A tryptophan lies in a loop just past a short helix of the target, a DUF5648 domain-containing protein from Olsenella porci. Together with that helix and nearby strands bearing histidine, tyrosine and charged side chains, it formed the site for a helical minibinder of 92 residues.

Target sequence: MFRLYNPNSGEHFYTNNAAERDHLVSVGWKSEGTGWTAPKTSKTPVYRLYNPNAGDHHYTTSAYERDSLVKAGWRDEGIGWYSDDAKGAPVYREYNPNATSGAHNFTTNKAEDEHLASVGWNQEGIAWYGVKR

Starting binder: QRELSRREVARMMEGFMEFVVEYMEKHGKFDEEEKREFRRAFRTLFSSNLASFREFFQSSDRSDVRRFARRVLVRGLGMTEKELEEIIAALQ

In silico complex, binder last:
Amino acid sequence: MFRLYNPNSGEHFYTNNAAERDHLVSVGWKSEGTGWTAPKTSKTPVYRLYNPNAGDHHYTTSAYERDSLVKAGWRDEGIGWYSDDAKGAPVYREYNPNATSGAHNFTTNKAEDEHLASVGWNQEGIAWYGVKR
Amino acid sequence: QRELSRREVARMMEGFMEFVVEYMEKHGKFDEEEKREFRRAFRTLFSSNLASFREFFQSSDRSDVRRFARRVLVRGLGMTEKELEEIIAALQ
Repeated sequence: MFRLYNPNSGEHFYTNNAAERDHLVSVGWKSEGTGWTAPKTSKTPVYRLYNPNAGDHHYTTSAYERDSLVKAGWRDEGIGWYSDDAKGAPVYREYNPNATSGAHNFTTNKAEDEHLASVGWNQEGIAWYGVKR
Repeated sequence: QRELSRREVARMMEGFMEFVVEYMEKHGKFDEEEKREFRRAFRTLFSSNLASFREFFQSSDRSDVRRFARRVLVRGLGMTEKELEEIIAALQ
């Protein structure tokens, strides 16, 4: 899984497609490397949602959060990837209360998770799991 | 009355969210996982809806306040009408 950052919108975008990563870099996004490897399938899908009003994406294993966002006008873009049911490598989720776009970050890097908390983000715990590297 | 800043609205949102979470926990409605799920969904909804939350926190019109709170808490987040009424009453 690759993380990309749009410096114009503040959005973080996540994909397992290297061609998509390379395209986004070519149009001005910054690649922030890889955070985890997703299993090909599991019992725990990670849903992708798109906010057409902000142009932003969000990612969750929670059907409750997905359904809440759909009722609020987000588009359900289906299953983006799967969580590792063996709980190999935790992916942490952080929330920026001051953002209009790109309000969430997802990382396996615990130091990044702690740094974001020190600068005012809310640590929201584990979002899903990647396979152990 | 002056327009609330983005930071003020975000702070008031966090306070309102925590008020609802504490109410639901106190009445045996939320365990630890349900509190986490509610907070996560609430914050994500807020992130795309700042102007509506600003209007909510600035309004003195009770019917507008109730209508917005119903949209967010009942329709969006799955609370009951009774819980909405109790939350609205407790905010006074």

The binder's second helix lay across the site, flanked by its first and fourth helices. Each trial changed the best design so far, called the incumbent, and was compared with it. Every structure and every gain, loss or tie described here was a computational estimate, not a measurement.

## Trial 1: Position 45

Changing the binder's Leu45 to Pro was predicted to weaken binding greatly. Leucine, in the second helix, had rested against the target's Ser68 and Leu69, whereas the variant could not be placed reliably on the target. Proline lacks the backbone NH that a helix needs for hydrogen bonding, so it probably distorted the main binding helix. The starting design remained the incumbent.

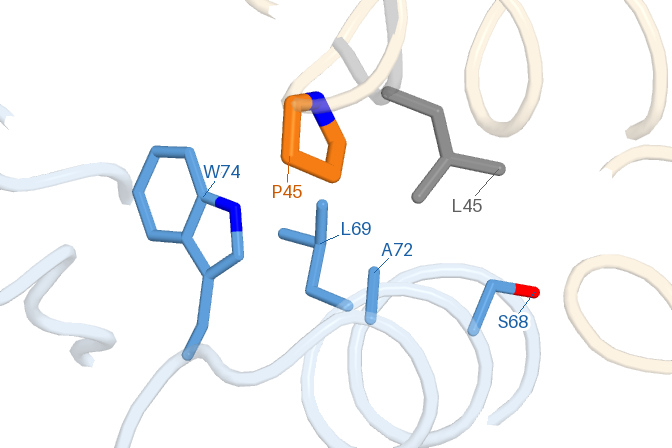
Leu45 to Pro, laid onto the earlier pose near target Ser68, Leu69 and Trp74, with the old side chain gray, the new one orange and the target's residues blue. In every panel, a dashed line is a polar contact in that particular model; the discussion ignores those that don't recur across predictions.

## Trial 2: Position 40

Predicted affinity rose when Arg40, also in the second helix, was changed to Trp. Arginine had hydrogen-bonded to the backbone of the target's Glu124 and Ile126, but it also pressed against the target's Arg93, bringing positive charges together. Tryptophan gave up the Ile126 bond, kept the one to Glu124, and spread its ring against Ser62, Arg93, Glu124 and Ala127. Nearby, the binder's Ser47 gained a hydrogen bond to the target's Tyr95.

Relief of the repulsion and broader packing plausibly explained the gain, since an aromatic ring can lie comfortably beside an arginine. This variant became the incumbent.

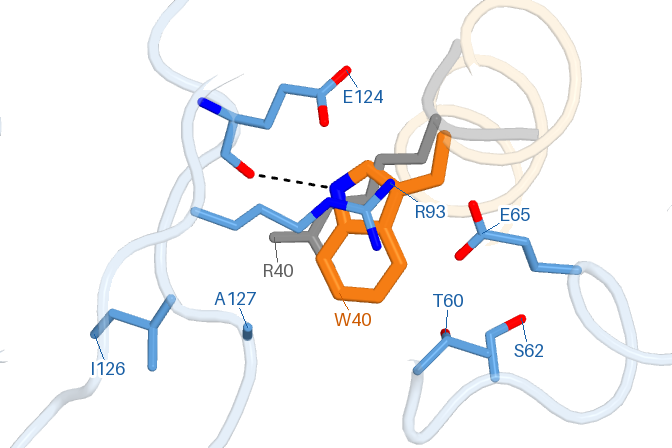
Arg40 to Trp, with target Ser62, Arg93, Glu124, Ile126 and Ala127.

## Trial 3: Position 37

The change of Glu37 to Leu was predicted to diminish binding sharply. From the second helix, glutamate had lain against the target's Ser62 and hydrogen-bonded to it. Leucine has no polar group to accept that bond, and no dependable model of the complex emerged. This edge of the site appeared to need a polar partner, and Glu37 stayed.

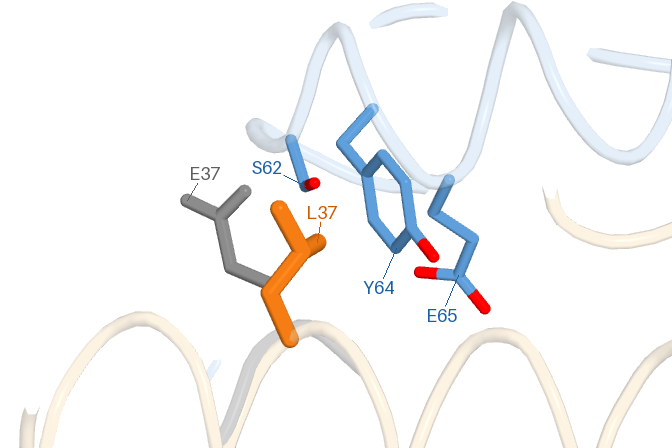
Glu37 to Leu, overlaid on the earlier pose beside target Ser62, Tyr64 and Glu65.

## Trial 4: Positions 43 and 45

With Arg43 to Val and Leu45 to Ile, predicted affinity fell. The binder's Arg43, in the second helix, had formed a salt bridge with the target's Glu124, packed against Tyr95 and Asn122, and bonded to Tyr95 through its backbone. Valine retained only the packing on Tyr95. Isoleucine still touched the target's Ser68 but no longer Leu69, and the Ser47 hydrogen bond disappeared. The missing salt bridge was a likely cost, though either change could have contributed. Neither was kept.

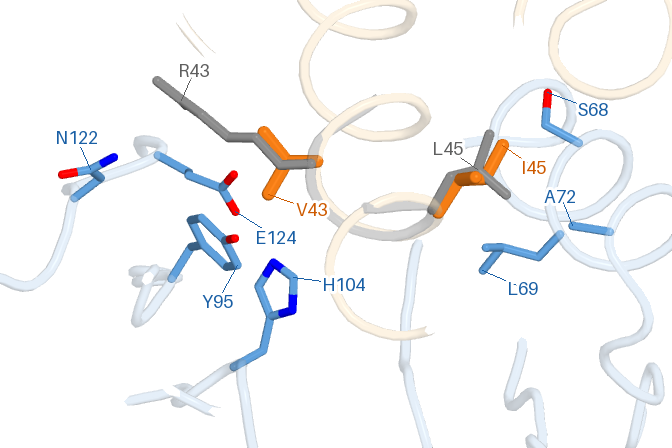
Arg43 to Val and Leu45 to Ile, with target Ser68, Leu69, Tyr95, Asn122 and Glu124.

## Trial 5: Positions 76 and 83

Gly76 to Ala, paired with Glu83 to Asp, was predicted to strengthen binding. Position 76, in the binder's fourth helix, made the same backbone hydrogen bond to the target's Ser68 before and after. Position 83, in the fifth helix, had no lasting contact with the target in either form. Alanine may have steadied a backbone that glycine left flexible, but the contacts did not explain the gain or show which change produced it. Both entered the incumbent.

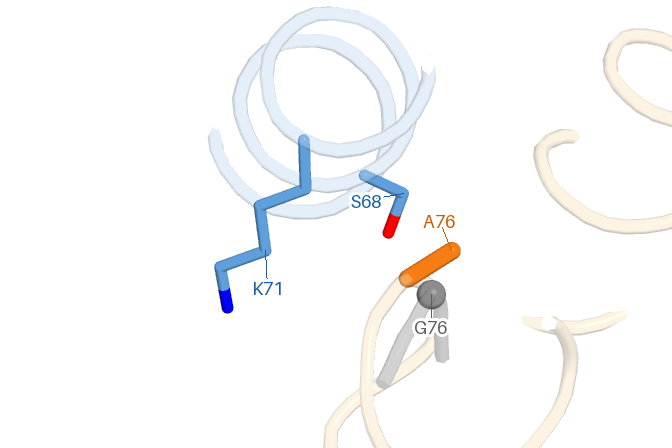
Gly76 to Ala, near target Ser68 and Lys71.

## Trial 6: Positions 36 and 43

Changing Arg36 to Leu and Arg43 to Glu was predicted to weaken binding. Position 36 of the second helix only grazed the target, at Ile126 before and Glu124 after. Glu43 kept its contacts with the target's Tyr95 and hydrogen-bonded to Asn122, but it placed a negative charge beside Glu124, where the salt bridge had been. The binder's Ser47 also lost its bond to Tyr95. Turning attraction into repulsion seemed the likelier cause, although it was not tested alone. The incumbent stood.

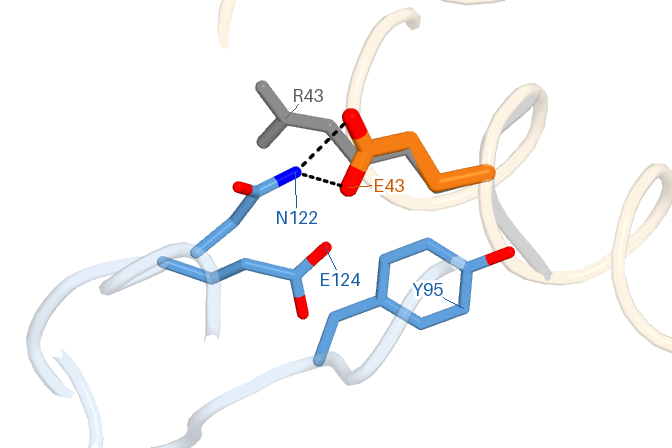
Arg43 to Glu, facing target Tyr95, Asn122 and Glu124.

## Trial 7: Position 76

Ala76 to Ser left predicted affinity essentially unchanged. The backbone hydrogen bond to the target's Ser68 persisted, and the added hydroxyl found no new partner on the target. A contact made through the main chain can often accommodate different small side chains, as this one seemed to. Ala76 was retained.

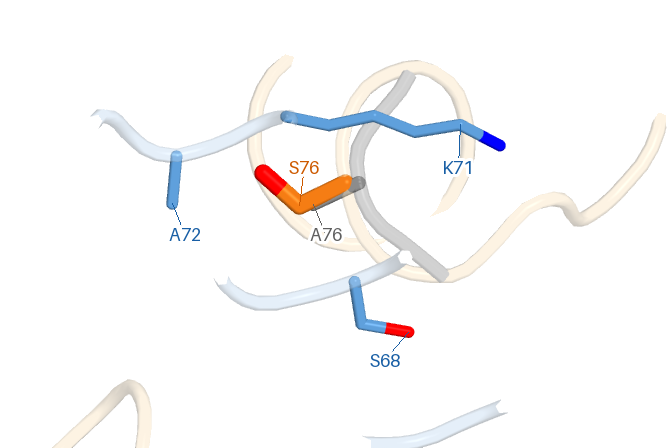
Ala76 to Ser, alongside target Ser68, Lys71 and Ala72.

## Trial 8: Positions 37 and 45

Predicted affinity fell steeply with Glu37 to Pro and Leu45 to Tyr. Glutamate had bonded to the target's Ser62 and packed against Tyr64, while leucine had met Leu69. The variant yielded no trustworthy binding arrangement. Proline removed the hydrogen-bonding side chain and may have bent the helix, and tyrosine may have been too bulky for leucine's space. Their effects could not be separated, and both were discarded.

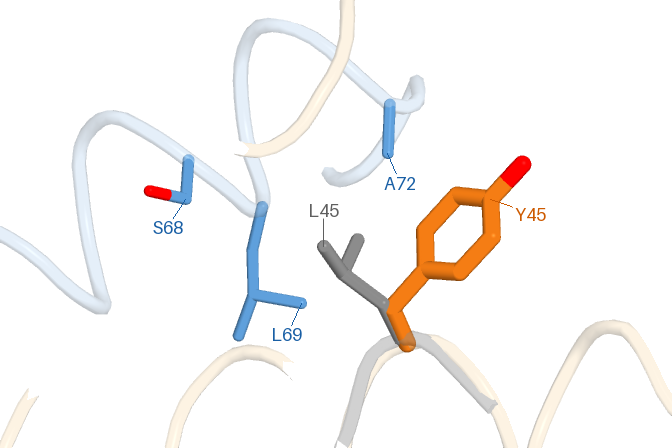
Leu45 to Tyr, with target Ser68, Leu69 and Ala72.

## Trial 9: Position 75

Arg75 to Tyr, in the binder's fourth helix, was predicted to have little effect on binding. Arginine had only brushed the target's Lys71, whereas tyrosine packed against it. An added contact at the rim, where side chains can move freely in water, may be worth very little. The incumbent kept Arg75.

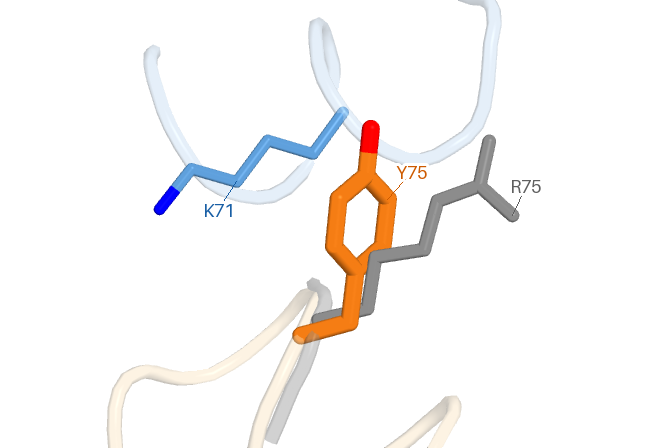
Arg75 to Tyr, next to target Lys71.

## Trial 10: Positions 14 and 37

Together, Glu14 to Asp and Glu37 to Leu were predicted to diminish binding severely. Glu14 had reached from the first helix to hydrogen-bond with the target's Asn122, and Glu37 had engaged Ser62 and Tyr64. The variant's position on the target was too uncertain to read. Because Leu37 alone had done the same in trial 3, the result said little about the shorter acid at position 14. Both changes were dropped.

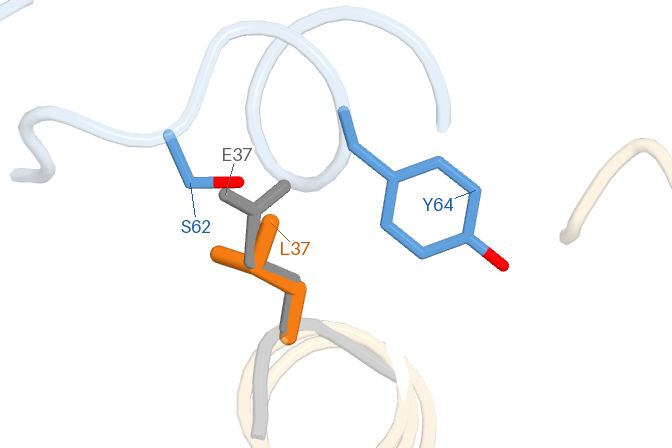
Glu37 to Leu, superimposed on the earlier pose near target Ser62 and Tyr64.

## Trial 11: Positions 45 and 48

Leu45 to Ile with Ser48 to Gly was predicted to weaken binding. Isoleucine shifted from the target's Leu69 toward Ser68 and Ala72. Ser48 had lain against Trp74, the loop tryptophan, but glycine merely skimmed Asn51. The target's Tyr95 also lost its hydrogen bonds to the binder's Ser47 and the Arg43 backbone. Glycine may have loosened this stretch of the second helix while uncovering Trp74, though isoleucine's share was unknown. The incumbent was unchanged.

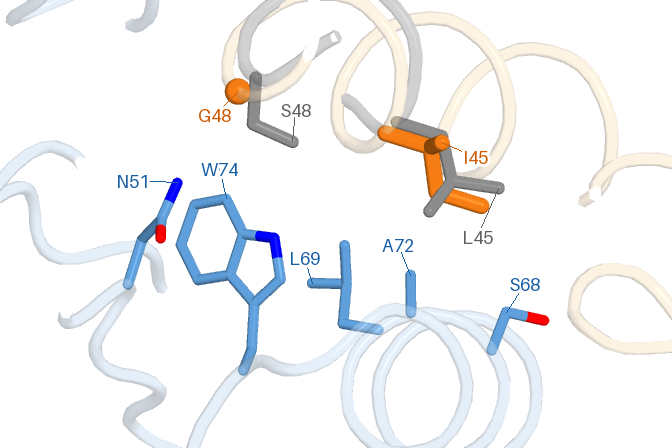
Leu45 to Ile and Ser48 to Gly, with target Asn51, Ser68, Leu69, Ala72 and Trp74.

## Trial 12: Positions 46 and 77

The pairing of Phe46 to Tyr and Leu77 to Met was predicted to boost binding. Either ring at position 46, in the second helix, made only glancing contact with the target's Tyr95 and Pro97. In the fourth helix, methionine packed against the target's Tyr64 and bonded to it through the backbone, just as leucine had. The flexible methionine may have fitted that ring better, but the unchanged contacts offered no explanation. Both changes were carried forward.

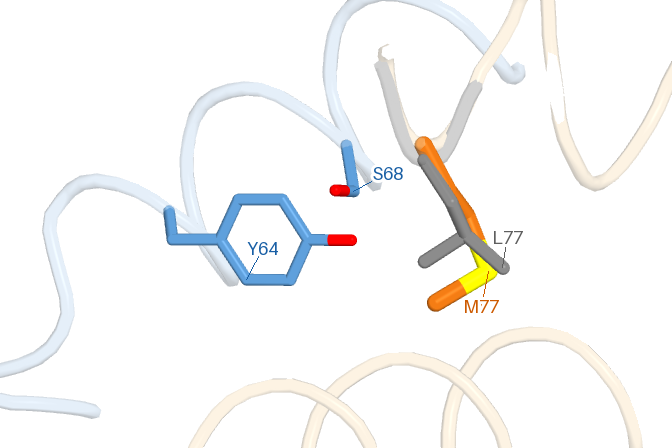
Leu77 to Met, beside target Tyr64 and Ser68.

## Trial 13: Positions 44 and 45

Predicted affinity held about level with Thr44 to Val and Leu45 to Ile. Thr44, in the second helix, had nestled among the target's His58, Leu69, Trp74 and His104 while hydrogen-bonding to Glu65. Valine, similar in shape but without the hydroxyl, lost Glu65 and His104 and kept the rest. Isoleucine traded Leu69 for Ala72, and the binder's Trp40 exchanged Ala127 for Glu65. The rearranged packing may have offset the missing bond. With no gain, the incumbent stayed.

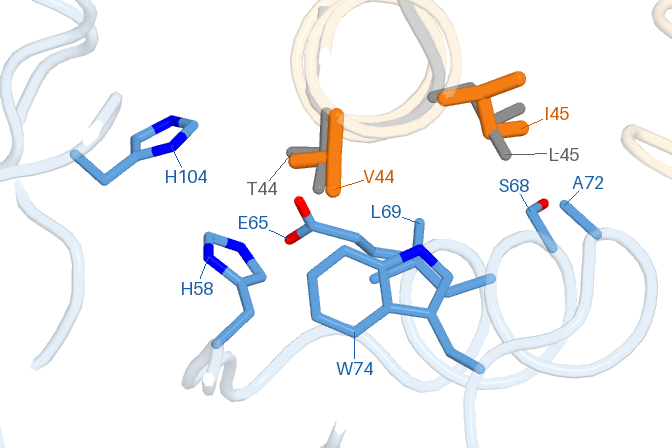
Thr44 to Val and Leu45 to Ile, among target His58, Glu65, Ser68, Leu69, Trp74 and His104.

## Trial 14: Positions 10 and 44

Ala10 to Val combined with Thr44 to Val was predicted to weaken binding markedly. Val10, in the first helix, still met the target's Pro97, and Val44 again lacked the Glu65 bond. The binder's Met13 lost the target's Tyr95, Glu14 lost Asn122 and Trp40 lost Ala127, although Tyr46 and Ser47 made new contacts with Tyr95. Since Val44 had been tolerated beside Ile45, the extra bulk at position 10 may have displaced the first helix, but neither change was isolated. Neither was adopted.

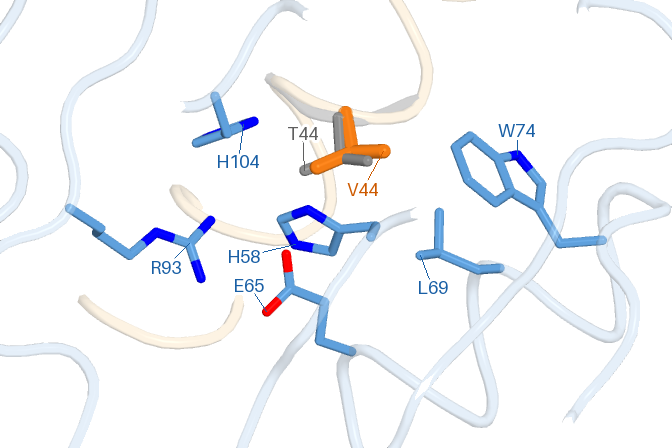
Thr44 to Val, surrounded by target His58, Glu65, Leu69, Trp74 and His104.

## Trial 15: Positions 43 and 44

A large fall in predicted affinity followed Arg43 to Asn and Thr44 to Val. Asparagine kept the contacts with the target's Tyr95, but it offered Glu124 a neutral hydrogen bond in place of the salt bridge and no longer reached Asn122. Valine again gave up Glu65 and His104.

The binder's Met13, Glu14 and Trp40 lost the same contacts as in trial 14, this time with Ala10 intact, so those losses could not simply be blamed on Val10. Weakening neighbouring polar anchors together may have let the binder shift. The incumbent remained.

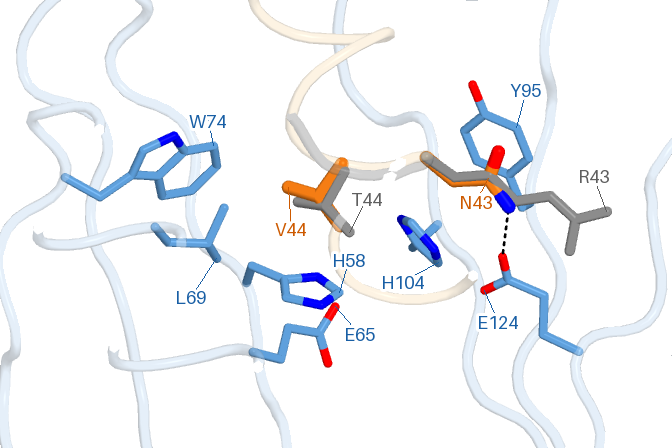
Arg43 to Asn and Thr44 to Val, with target His58, Glu65, Trp74, Tyr95, His104 and Glu124.

## Trial 16: Position 6

Changing Arg6 to Asn was predicted to diminish binding. The long arginine had extended from the first helix to lie against the target's loop residues Asn98 and Thr100. Asparagine scarcely reached Asn98, and the binder's Ser47 lost its bond to Tyr95. Reach seemed to matter here, so Arg6 was kept.

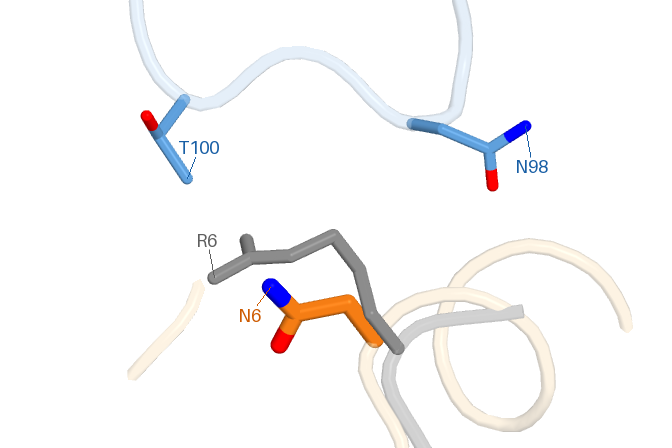
Arg6 to Asn, near target Asn98 and Thr100.

## Trial 17: Positions 10 and 43

With Ala10 to Gln and Arg43 to Ala, predicted affinity fell sharply. Glutamine still packed against the target's Pro97. Alanine touched Tyr95 but lost the backbone bond to it, the Asn122 contact and the Glu124 salt bridge. The binder's Met13 and Ser47 also let go of Tyr95, and Leu45 of Ser68. Losing arginine's charge and length probably contributed, as may crowding at position 10. Both changes were rejected.

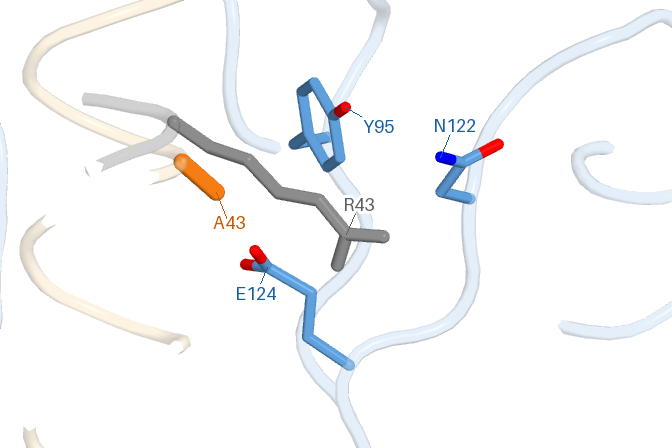
Arg43 to Ala, opposite target Tyr95, Asn122 and Glu124.

## The resulting design

The best design overall came from trial 12 and carried Arg40 to Trp, Phe46 to Tyr, Gly76 to Ala, Leu77 to Met and Glu83 to Asp. It was predicted to bind far more strongly than the start, with a confidently modelled interface.

Final binder: QRELSRREVARMMEGFMEFVVEYMEKHGKFDEEEKREFRWAFRTLYSSNLASFREFFQSSDRSDVRRFARRVLVRAMGMTEKDLEEIIAALQ

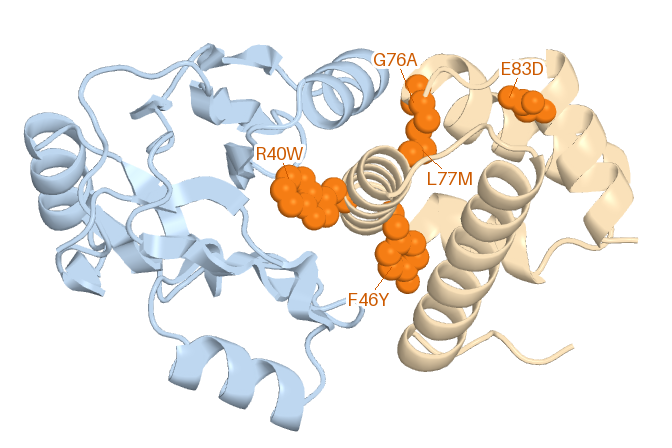
The whole final complex, with the target pale blue, the binder pale orange and the side chains that differ from the start as orange spheres.

The predictions favored an unbroken second helix carrying most of the interface. Binder position 37 suited a glutamate that could bond to the target's Ser62, and position 40 a broad, uncharged aromatic beside Arg93. Position 43 did best as arginine, spanning Tyr95 and pairing with Glu124, though its replacements always came with another change. Thr44, Leu45 and Ser48 supplied small or aliphatic side chains to the patch around the target's Leu69 and Trp74. Valine at 44 was tolerated only in the variant with Ile45.

On the flanks, the predictions favored a long side chain at binder position 6 for the target's Asn98 loop and, less certainly, a small one at 10 against Pro97, with Glu14 bonding to Asn122. Alanine or serine served at 76 near the target's Ser68, and methionine at 77 against Tyr64. They argued against proline or glycine in the binding stretch of the second helix, leucine at 37, shortened side chains at 6 or 43, and like charges beside the target's Arg93 or Glu124.